# A nanobody against a Bradyrhizobium lysozyme

A tryptophan sits on a helix of our target, a lysozyme from an unclassified Bradyrhizobium, with an isoleucine and a lysine close by. The binder is a nanobody that meets this site and the surrounding loops. Every structure and change in binding here is computed, not measured.

Target: MPEIVNPALANAGAGPAAVPQPRSSQDAIDLIVREEDSSPEYYARHYTHFEWPLGASGPTVGIGYDCGYSTAAQIKSDWTGFVADDVVTALQRAAGLTGEAAHQWVRAHGGSVTITWNQAIAQFRAHELLKWEHIVSQHLPGSDKLNGDCFGAITSIAYNRGPSFDAPGPRYAEMRSIKAHVASGNLAAVPGDILSMRRLWPKGGDLWNRRVHEAALFTQGLRTAGIA

Starting binder: QVQLQESGGGLVQPGGSLRLSCAASGSIFFFDLAGWYRQAPGKQREPVAISPFFGPTKYAEPVKGRFTISRDNAQNKVYLQMNSLKPEDTAVYYCWLFRRGRRSQSWGQGTQVTVSS

Structure prediction before any mutation:
């Protein structure tokens, strides 16, 4: 029987230029990665090898890629073309390991791979980021009109709060407002919606500041588009 | 901090079923892993069913085929459907959420499940 052809798999070994590109701007990608507790400097010190991030986690590489919750075939699909083939093979050995077994395995084999920041970001852009962008597109009518800064700011919010644009109750009021404003084309109102979410977290805390950064990025996108 | 509250535990006959529910005070999309642990008397707390946001669910071997984890993201709930219950399933069951980037765990208070004739 013929296999379903994945374009990324059909072009194995071609490198990042042959894979789908994100809609989010580079500024948005930098924001998302930074807010998920990664920087090039921190990555270089902590994440170039396998790491075990506690609990029921598996061996983790790149930008939060948990091998324990992937199959060996999925790992091959996700990493081919971004790292050398022998690194792909080494990553596949981590497939399916979780919890304490993963902890002990990482202690024994954590150094079996080295993945640079640039390799990790290229893989993230082509796989995990696209999954979240797809989710946002499916839940946010009118989002196809947003430029990379605006779309990426919303994607950062969804990374943190989920695609909760229809969720009931007062905790999600601003998510519903964003949906309404994007759908109607009233994009100038969206930075205010984002800033209003700060009511949910202590002033100056990580999530409070994240809303400020996301609102600023959306506003930057509006200025680029000539709306603000 | 997300707060978790389990419900649905109780006393049940061998072969019976229970559905555990975990209500979260905030979005469960924030967490990379969601699931259930259990602790039987005299034993260490162990994972039972773990659902990643993306990827396949993992079940502990003794519960495969009998237990099913599911999520209701709109209601911020995680469920554990437990069928064909056995006396060895007797334990306190804990809801667990984990965010990898912050190394942050959230635990519920636990709900007792007792399987006894």
């Amino acid at each position: 029987m013929p296999e379903i052809v994945n374009p990324a798999l059909a072009n194995a070994g071609a490198g990042p230029a042959a894979v789908p590109q994100p809609r989010s701007s580079q500024d948005a990608i930098d924001l998302i990665v930074r807010e998920e507790d990664s920087s090039p400097e921190y990555y270089a010190r902590h994440y170039t090898h396998f790491e075990w991030p506690l609990g029921a986690s598996g061996p983790t590489v790149g930008i939060g890629y948990d091998c324990g919750y992937s199959t060996a075939a999925q790992i091959k699909s996700d990493w081919t073309g971004f790292v050398a083939d022998d690194v792909v093979t080494a990553l596949q050995r981590a497939a399916g390991l979780t919890g304490e077994a993963a902890h002990q395995w990482v202690r024994a084999h954590g150094g079996s791979v080295t993945i640079t920041w640039n390799q990790a970001i290229a893989q993230f852009r082509a796989h995990e980021l696209l999954k979240w962008e797809h989710i946002v597109s499916q839940h946010l009518p009118g989002s196809d009109k947003l430029n990379g800064d605006c779309f990426g700011a919303i994607t950062s919010i969804a990374y943190n709060r989920g695609p909760s644009f229809d969720a009931p109750g007062p905790r999600y009021a601003e998510m519903r407002s964003i949906k309404a404003h994007v759908a109607s084309g009233n994009l100038a109102a969206v930075p205010g919606d984002i800033l209003s979410m700060r009511r949910l977290w202590p002033k100056g805390g990580d999530l409070w500041n994240r809303r400020v950064h996301e609102a600023a990025l959306f506003t930057q996108g509006l200025r680029t588009a000539g709306i603000a | 901090q997300v707060q978790l509250q389990e419900s649905g535990g109780g006393l049940v006959q061998p072969g019976g079923s229970l559905r555990l529910s975990c209500a979260a005070s905030g979005s469960i999309f924030f967490f990379d892993l969601a699931g259930w642990y259990r602790q039987a008397p005299g034993k260490q707390r162990e994972p039972v069913a773990i659902s990643p946001f993306f990827g396949p669910t993992k079940y502990a071997e003794p519960v495969k085929g009998r237990f099913t984890i599911s999520r209701d993201n709109a209601q911020n709930k995680v469920y554990l459907q437990m069928n064909s219950l056995k006396p060895e399933d007797t334990a306190v069951y804990y809801c667990w959420l984990f965010r990898r980037g912050r190394r942050s765990q959230s635990w519920g208070q636990g709900t007792q499940v007792t399987v006894s004739s």

Numbering is sequential along each chain, not by an antibody scheme. Each trial edits the current lead, initially the starting binder, and is compared with it.

## CDR1 and the loops facing it

Trial 1. Binder Phe30 rests on target Asn160, and binder Leu33 on target Ala56 and Tyr69. Is there any binding benefit from F30V with L33F?

Prediction: none; the pair is a large liability. No reliable pose emerges, so neither the lost ring nor the added bulk can be singled out.

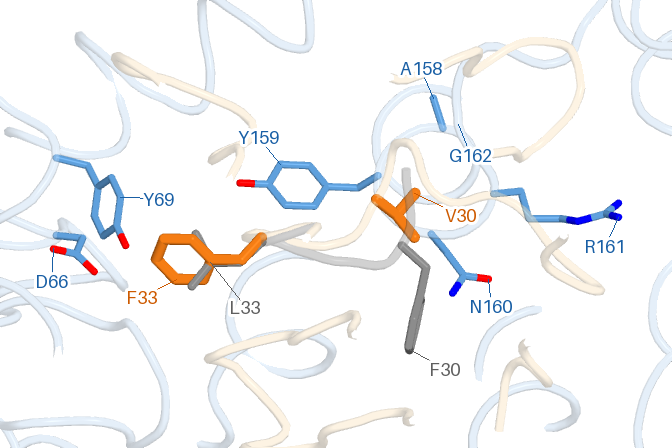
F30V and L33F near target Tyr69 and Asn160, with old side chains gray, new ones orange and target residues blue. Dashes in these pictures mark polar contacts in a single prediction; a bond that most other predictions lack is treated as absent in the text.

Trial 2. Binder Phe29 lies against target Gly162 and Pro163, while Arg100 in CDR3 touches target Pro53 and pairs with Asp66. Are F29Y and R100V deleterious?

Prediction: yes, severely. The pose is again uncertain. Valine cannot form a salt bridge, a plausible cost, but the added hydroxyl could also matter.

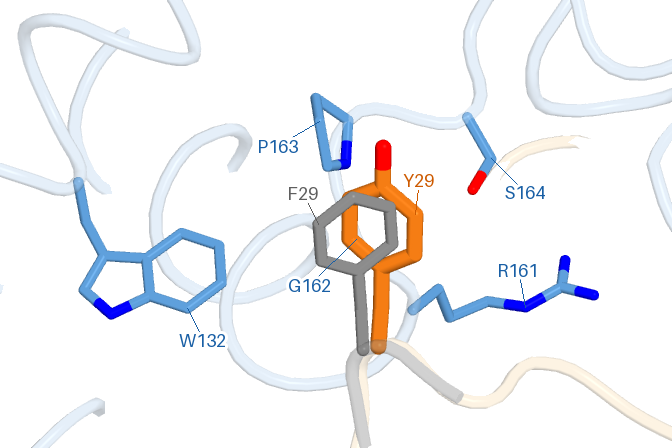
F29Y, laid onto the earlier pose, near target Gly162 and Pro163.

Trial 3. Binder Ile28 has no steady contact. Does I28D damage binding?

Prediction: it doesn't; binding improves greatly. Asp28 forms a salt bridge with target Arg161 and rests against Trp201, while binder Phe30 gains target Trp132 and Gly162. An acid probably suits this partly basic spot better than an idle hydrocarbon. I28D joins the current lead.

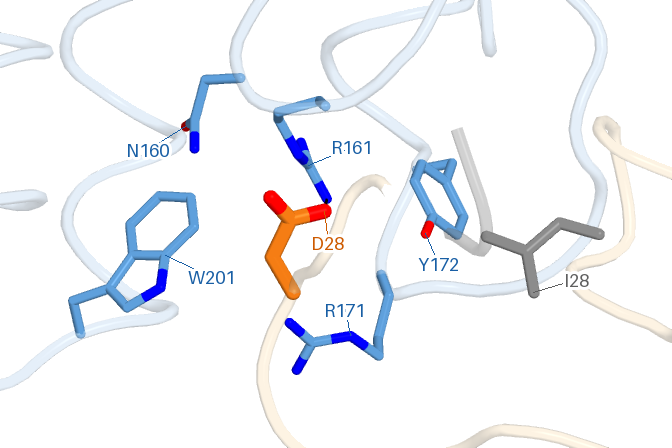
I28D, with the old binder laid onto the new pose, near target Arg161 and Trp201.

Trial 4. Binder Phe30 now touches target Trp132 and Gly162 and shares a backbone hydrogen bond with Asn160. Binder Leu33 meets target Ser57 and Tyr69. Any benefit from F30Y with L33F?

Prediction: none; they are a liability. Tyr30 adds target Arg161 but loses the backbone bond, and Phe33 keeps leucine's partners. Either enlargement may disturb the fit.

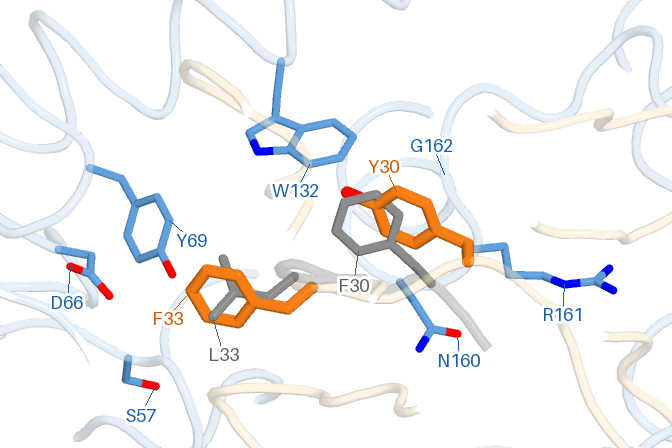
F30Y and L33F among target Ser57, Tyr69, Trp132 and Asn160.

## The Trp132 helix and the CDR3 contacts

Trial 5. Binder Phe53, in CDR2, covers target Trp132, Ile135 and Pro163. Is F53A deleterious when combined with L33F, beside target Ser57 and Tyr69?

Prediction: yes, strongly. Ala53 reaches nothing, and Phe33 keeps only target Tyr69. Uncovering the hydrophobic patch is a likely cost, although L33F may contribute.

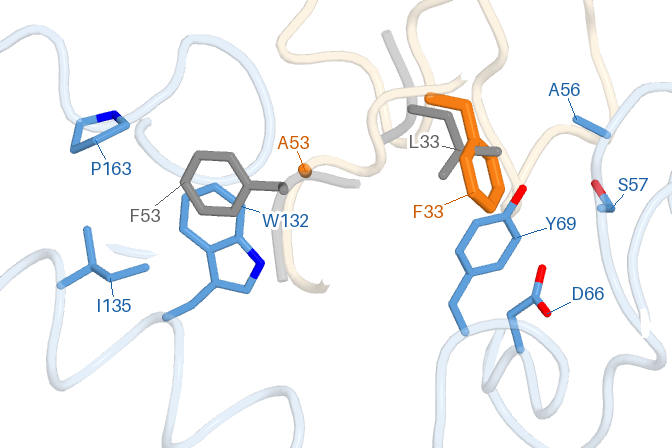
L33F and F53A near target Tyr69, Trp132, Ile135 and Pro163.

Trial 6. Binder Gln105, in CDR3, leans on target Leu54. Does Q105Y harm binding?

Prediction: it does; binding suffers badly. Tyr105 still touches that leucine, but binder Phe98 loses it, and binder Arg103 loses target Pro53. The ring may crowd its neighbours.

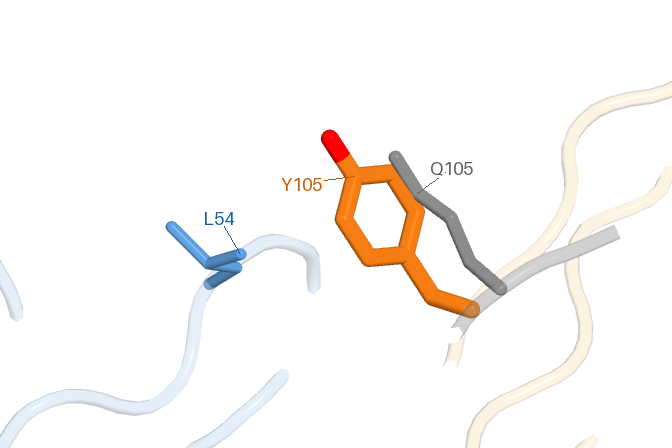
Q105Y beside target Leu54.

Trial 7. Binder Phe54 lies on target Lys131, Trp132 and Ile135. Is anything gained from F54W?

Prediction: no benefit, no harm. Trp54 keeps those partners and hydrogen-bonds to target Glu128, while binder Phe30 loses its backbone bond. Either ring seems adequate, and the current lead stays.

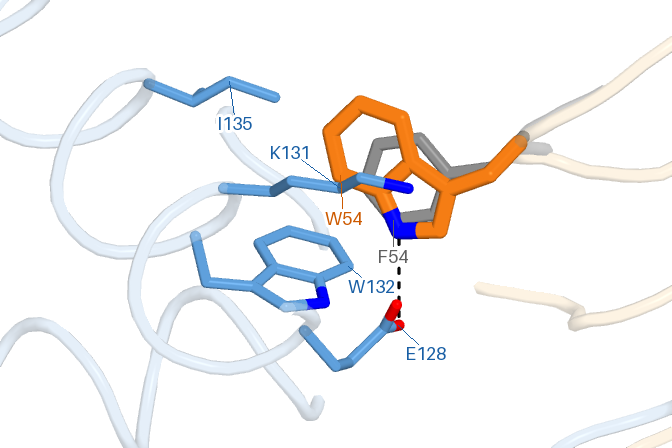
F54W against target Glu128, Lys131, Trp132 and Ile135.

Trial 8. Binder Phe53 sits on target Trp132, Ile135 and Pro163, and binder Phe98 on target Pro53 and Leu54. Are F53R and F98W deleterious?

Prediction: yes, very. Trp98 keeps both partners, but Arg53 leaves the patch for target Tyr159 and a salt bridge with Glu36. As with alanine, the uncovered patch is the suspect, though F98W is not tested alone.

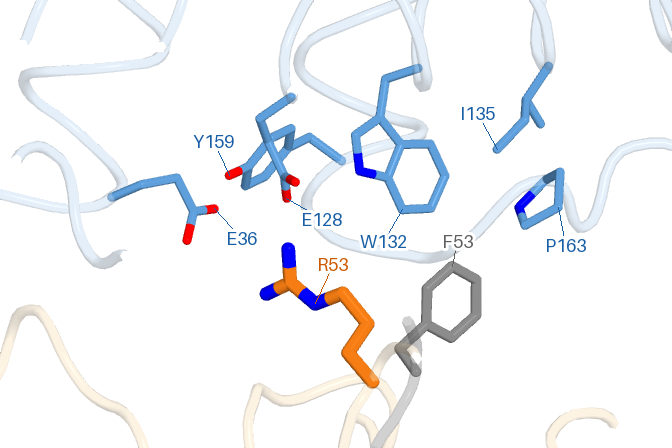
F53R among target Glu36, Trp132, Ile135 and Tyr159.

Trial 9. Binder Arg102 grazes target Asp206, while binder Arg103 touches target Tyr47 and Pro53 and pairs with Glu51. Do R102K and R103Y damage binding?

Prediction: they do; binding suffers. Lys102 gains a salt bridge to target Asp206. Tyr103 touches the same residues as before but cannot pair with the glutamate, which may outweigh that gain.

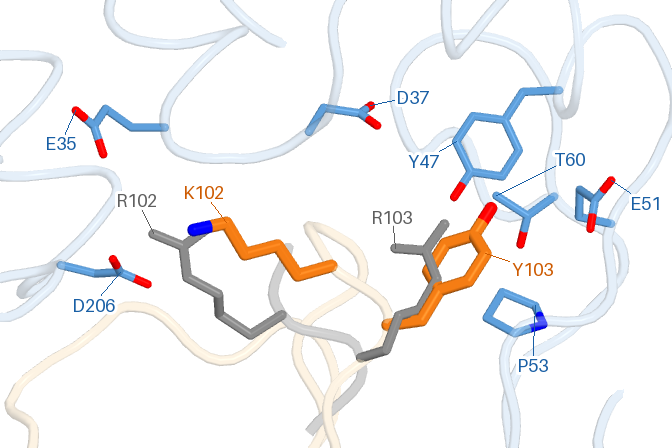
R102K and R103Y near target Tyr47, Glu51, Pro53 and Asp206.

## CDR2 and its flanking loops

Trial 10. Binder Phe30 lies on target Trp132 and Gly162, and binder Lys58 on target Tyr69 and Thr98. Any benefit from F30R with K58E?

Prediction: none; they are a major liability. Arg30 keeps that packing but trades the backbone bond with target Asn160 for a hydrogen bond to Tyr159's backbone. Glu58 loses target Thr98. Either new charge could be poorly accommodated.

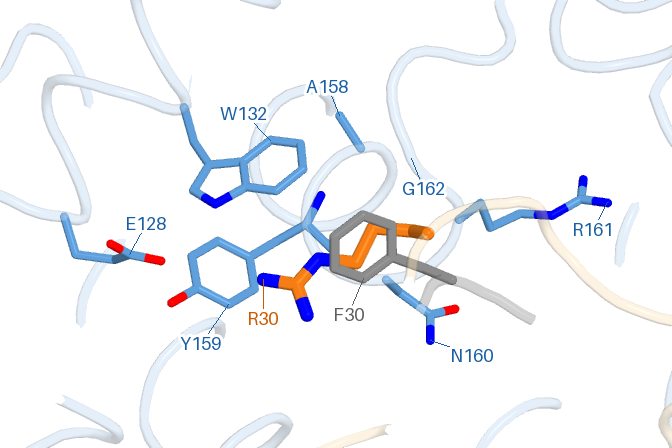
F30R near target Trp132, Tyr159, Asn160 and Gly162.

Trial 11. Binder Phe31 has no steady partner, whereas Phe53 covers target Trp132, Ile135 and Pro163. Are F31P and F53W deleterious?

Prediction: no; they are advantageous. Trp53 covers the same patch, and Pro31 makes no lasting contact. Binder Asp28 gains target Leu207 and a backbone hydrogen bond to Asn160. Proline may shape CDR1, or the larger ring may fit better. Both edits enter the current lead.

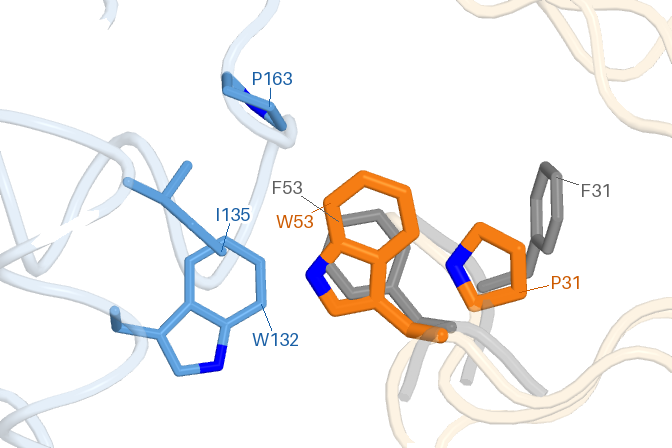
F31P and F53W with target Trp132, Ile135 and Pro163.

Trial 12. Binder Phe54 rests on target Lys131, Trp132 and Ile135, and binder Arg102 now pairs with target Glu35 and Asp206. Do F54K and R102D hurt binding?

Prediction: they do; binding drops sharply. Lys54 retains only target Lys131, a like charge, and Asp102 loses its partners. Both plausibly contribute, since each brings the charge its surroundings repel.

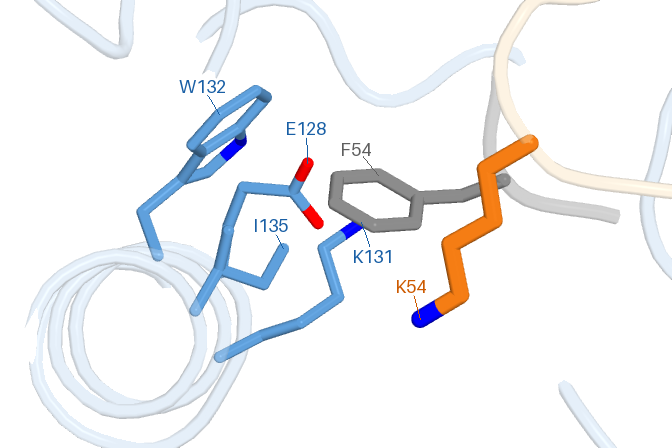
F54K near target Lys131, Trp132 and Ile135.

Trial 13. Binder Pro52 touches target Tyr69, and binder Ser104 has no steady contact. Is there any benefit from P52D with S104T?

Prediction: yes, a plain benefit. Asp52 still touches the tyrosine, and Thr104 remains unengaged, so their own contacts do not explain it. Elsewhere, binder Lys58 bonds to the backbone of target Gly68, and binder Arg102 to that of target Glu36. Both edits are carried forward.

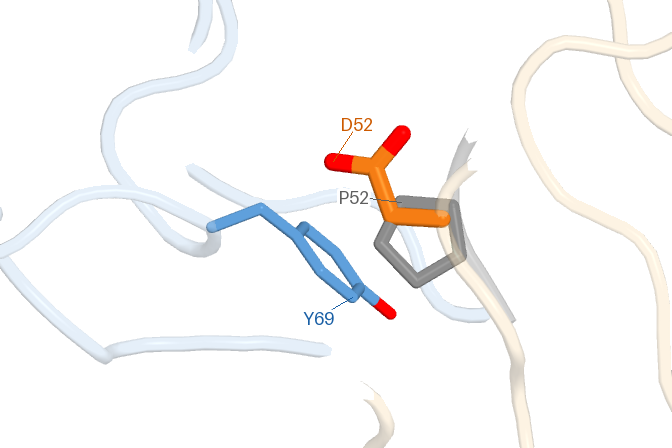
P52D beside target Tyr69.

Trial 14. Binder Trp53 touches target Trp132 and Pro163. Binder Arg99 pairs with target Glu36 and bonds to Tyr159's backbone. Are W53F and R99F deleterious?

Prediction: no, they are neutral. Phe53 covers the patch, including target Ile135, while Phe99 loses the arginine's contacts. That salt bridge may be dispensable, or the edits may offset each other. The current lead stays.

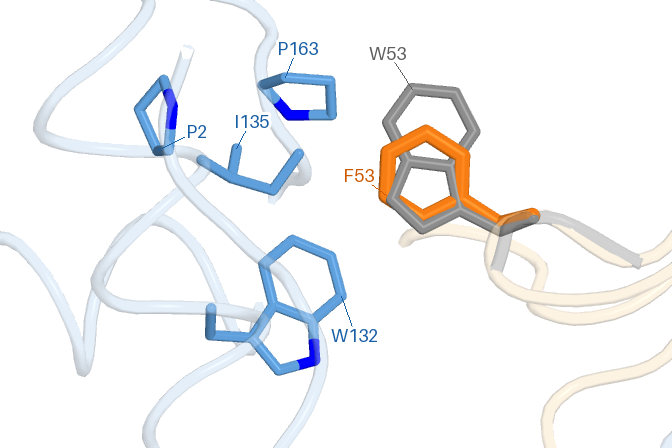
W53F against target Trp132, Ile135 and Pro163.

## The whole interface

The best design comes from trial 13 and carries I28D, F31P, P52D, F53W and S104T. Its modelled interface is confident, and it is predicted to bind far better than the start.

Final binder: QVQLQESGGGLVQPGGSLRLSCAASGSDFFPDLAGWYRQAPGKQREPVAISDWFGPTKYAEPVKGRFTISRDNAQNKVYLQMNSLKPEDTAVYYCWLFRRGRRTQSWGQGTQVTVSS

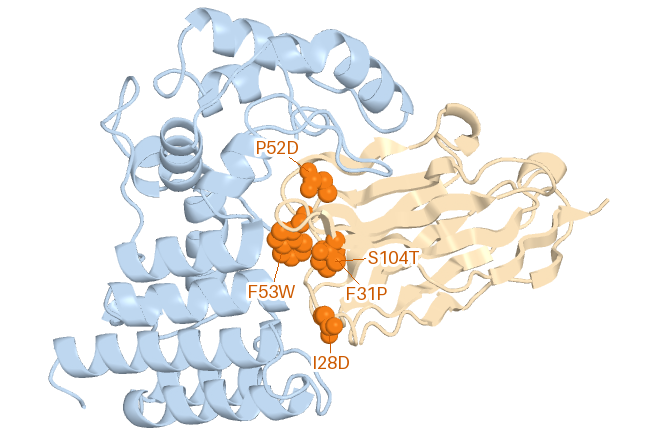
The final complex, with the target pale blue, the binder pale orange and the changed side chains as orange spheres.

The predictions favor aspartate at binder position 28, the only gain isolated to one edit. Its early salt bridge does not persist, and it ends up against target Asn160, Trp201 and Leu207. They also favor phenylalanine or tryptophan at binder positions 53 and 54, covering the patch around target Trp132, with binder Phe30 alongside.

In CDR3, they favor keeping arginines at 100, 102 and 103, facing target Asp66, Asp206 and Glu51 respectively, though that evidence comes from paired edits. Binder Leu33 and Lys58 are worth keeping against target Tyr69, with the same caution. Pro31, Asp52 and Thr104 come with predicted gains but earn no individual credit.

The predictions argue against small or charged side chains on the hydrophobic patch, an acid at binder position 102, and tyrosine at 105.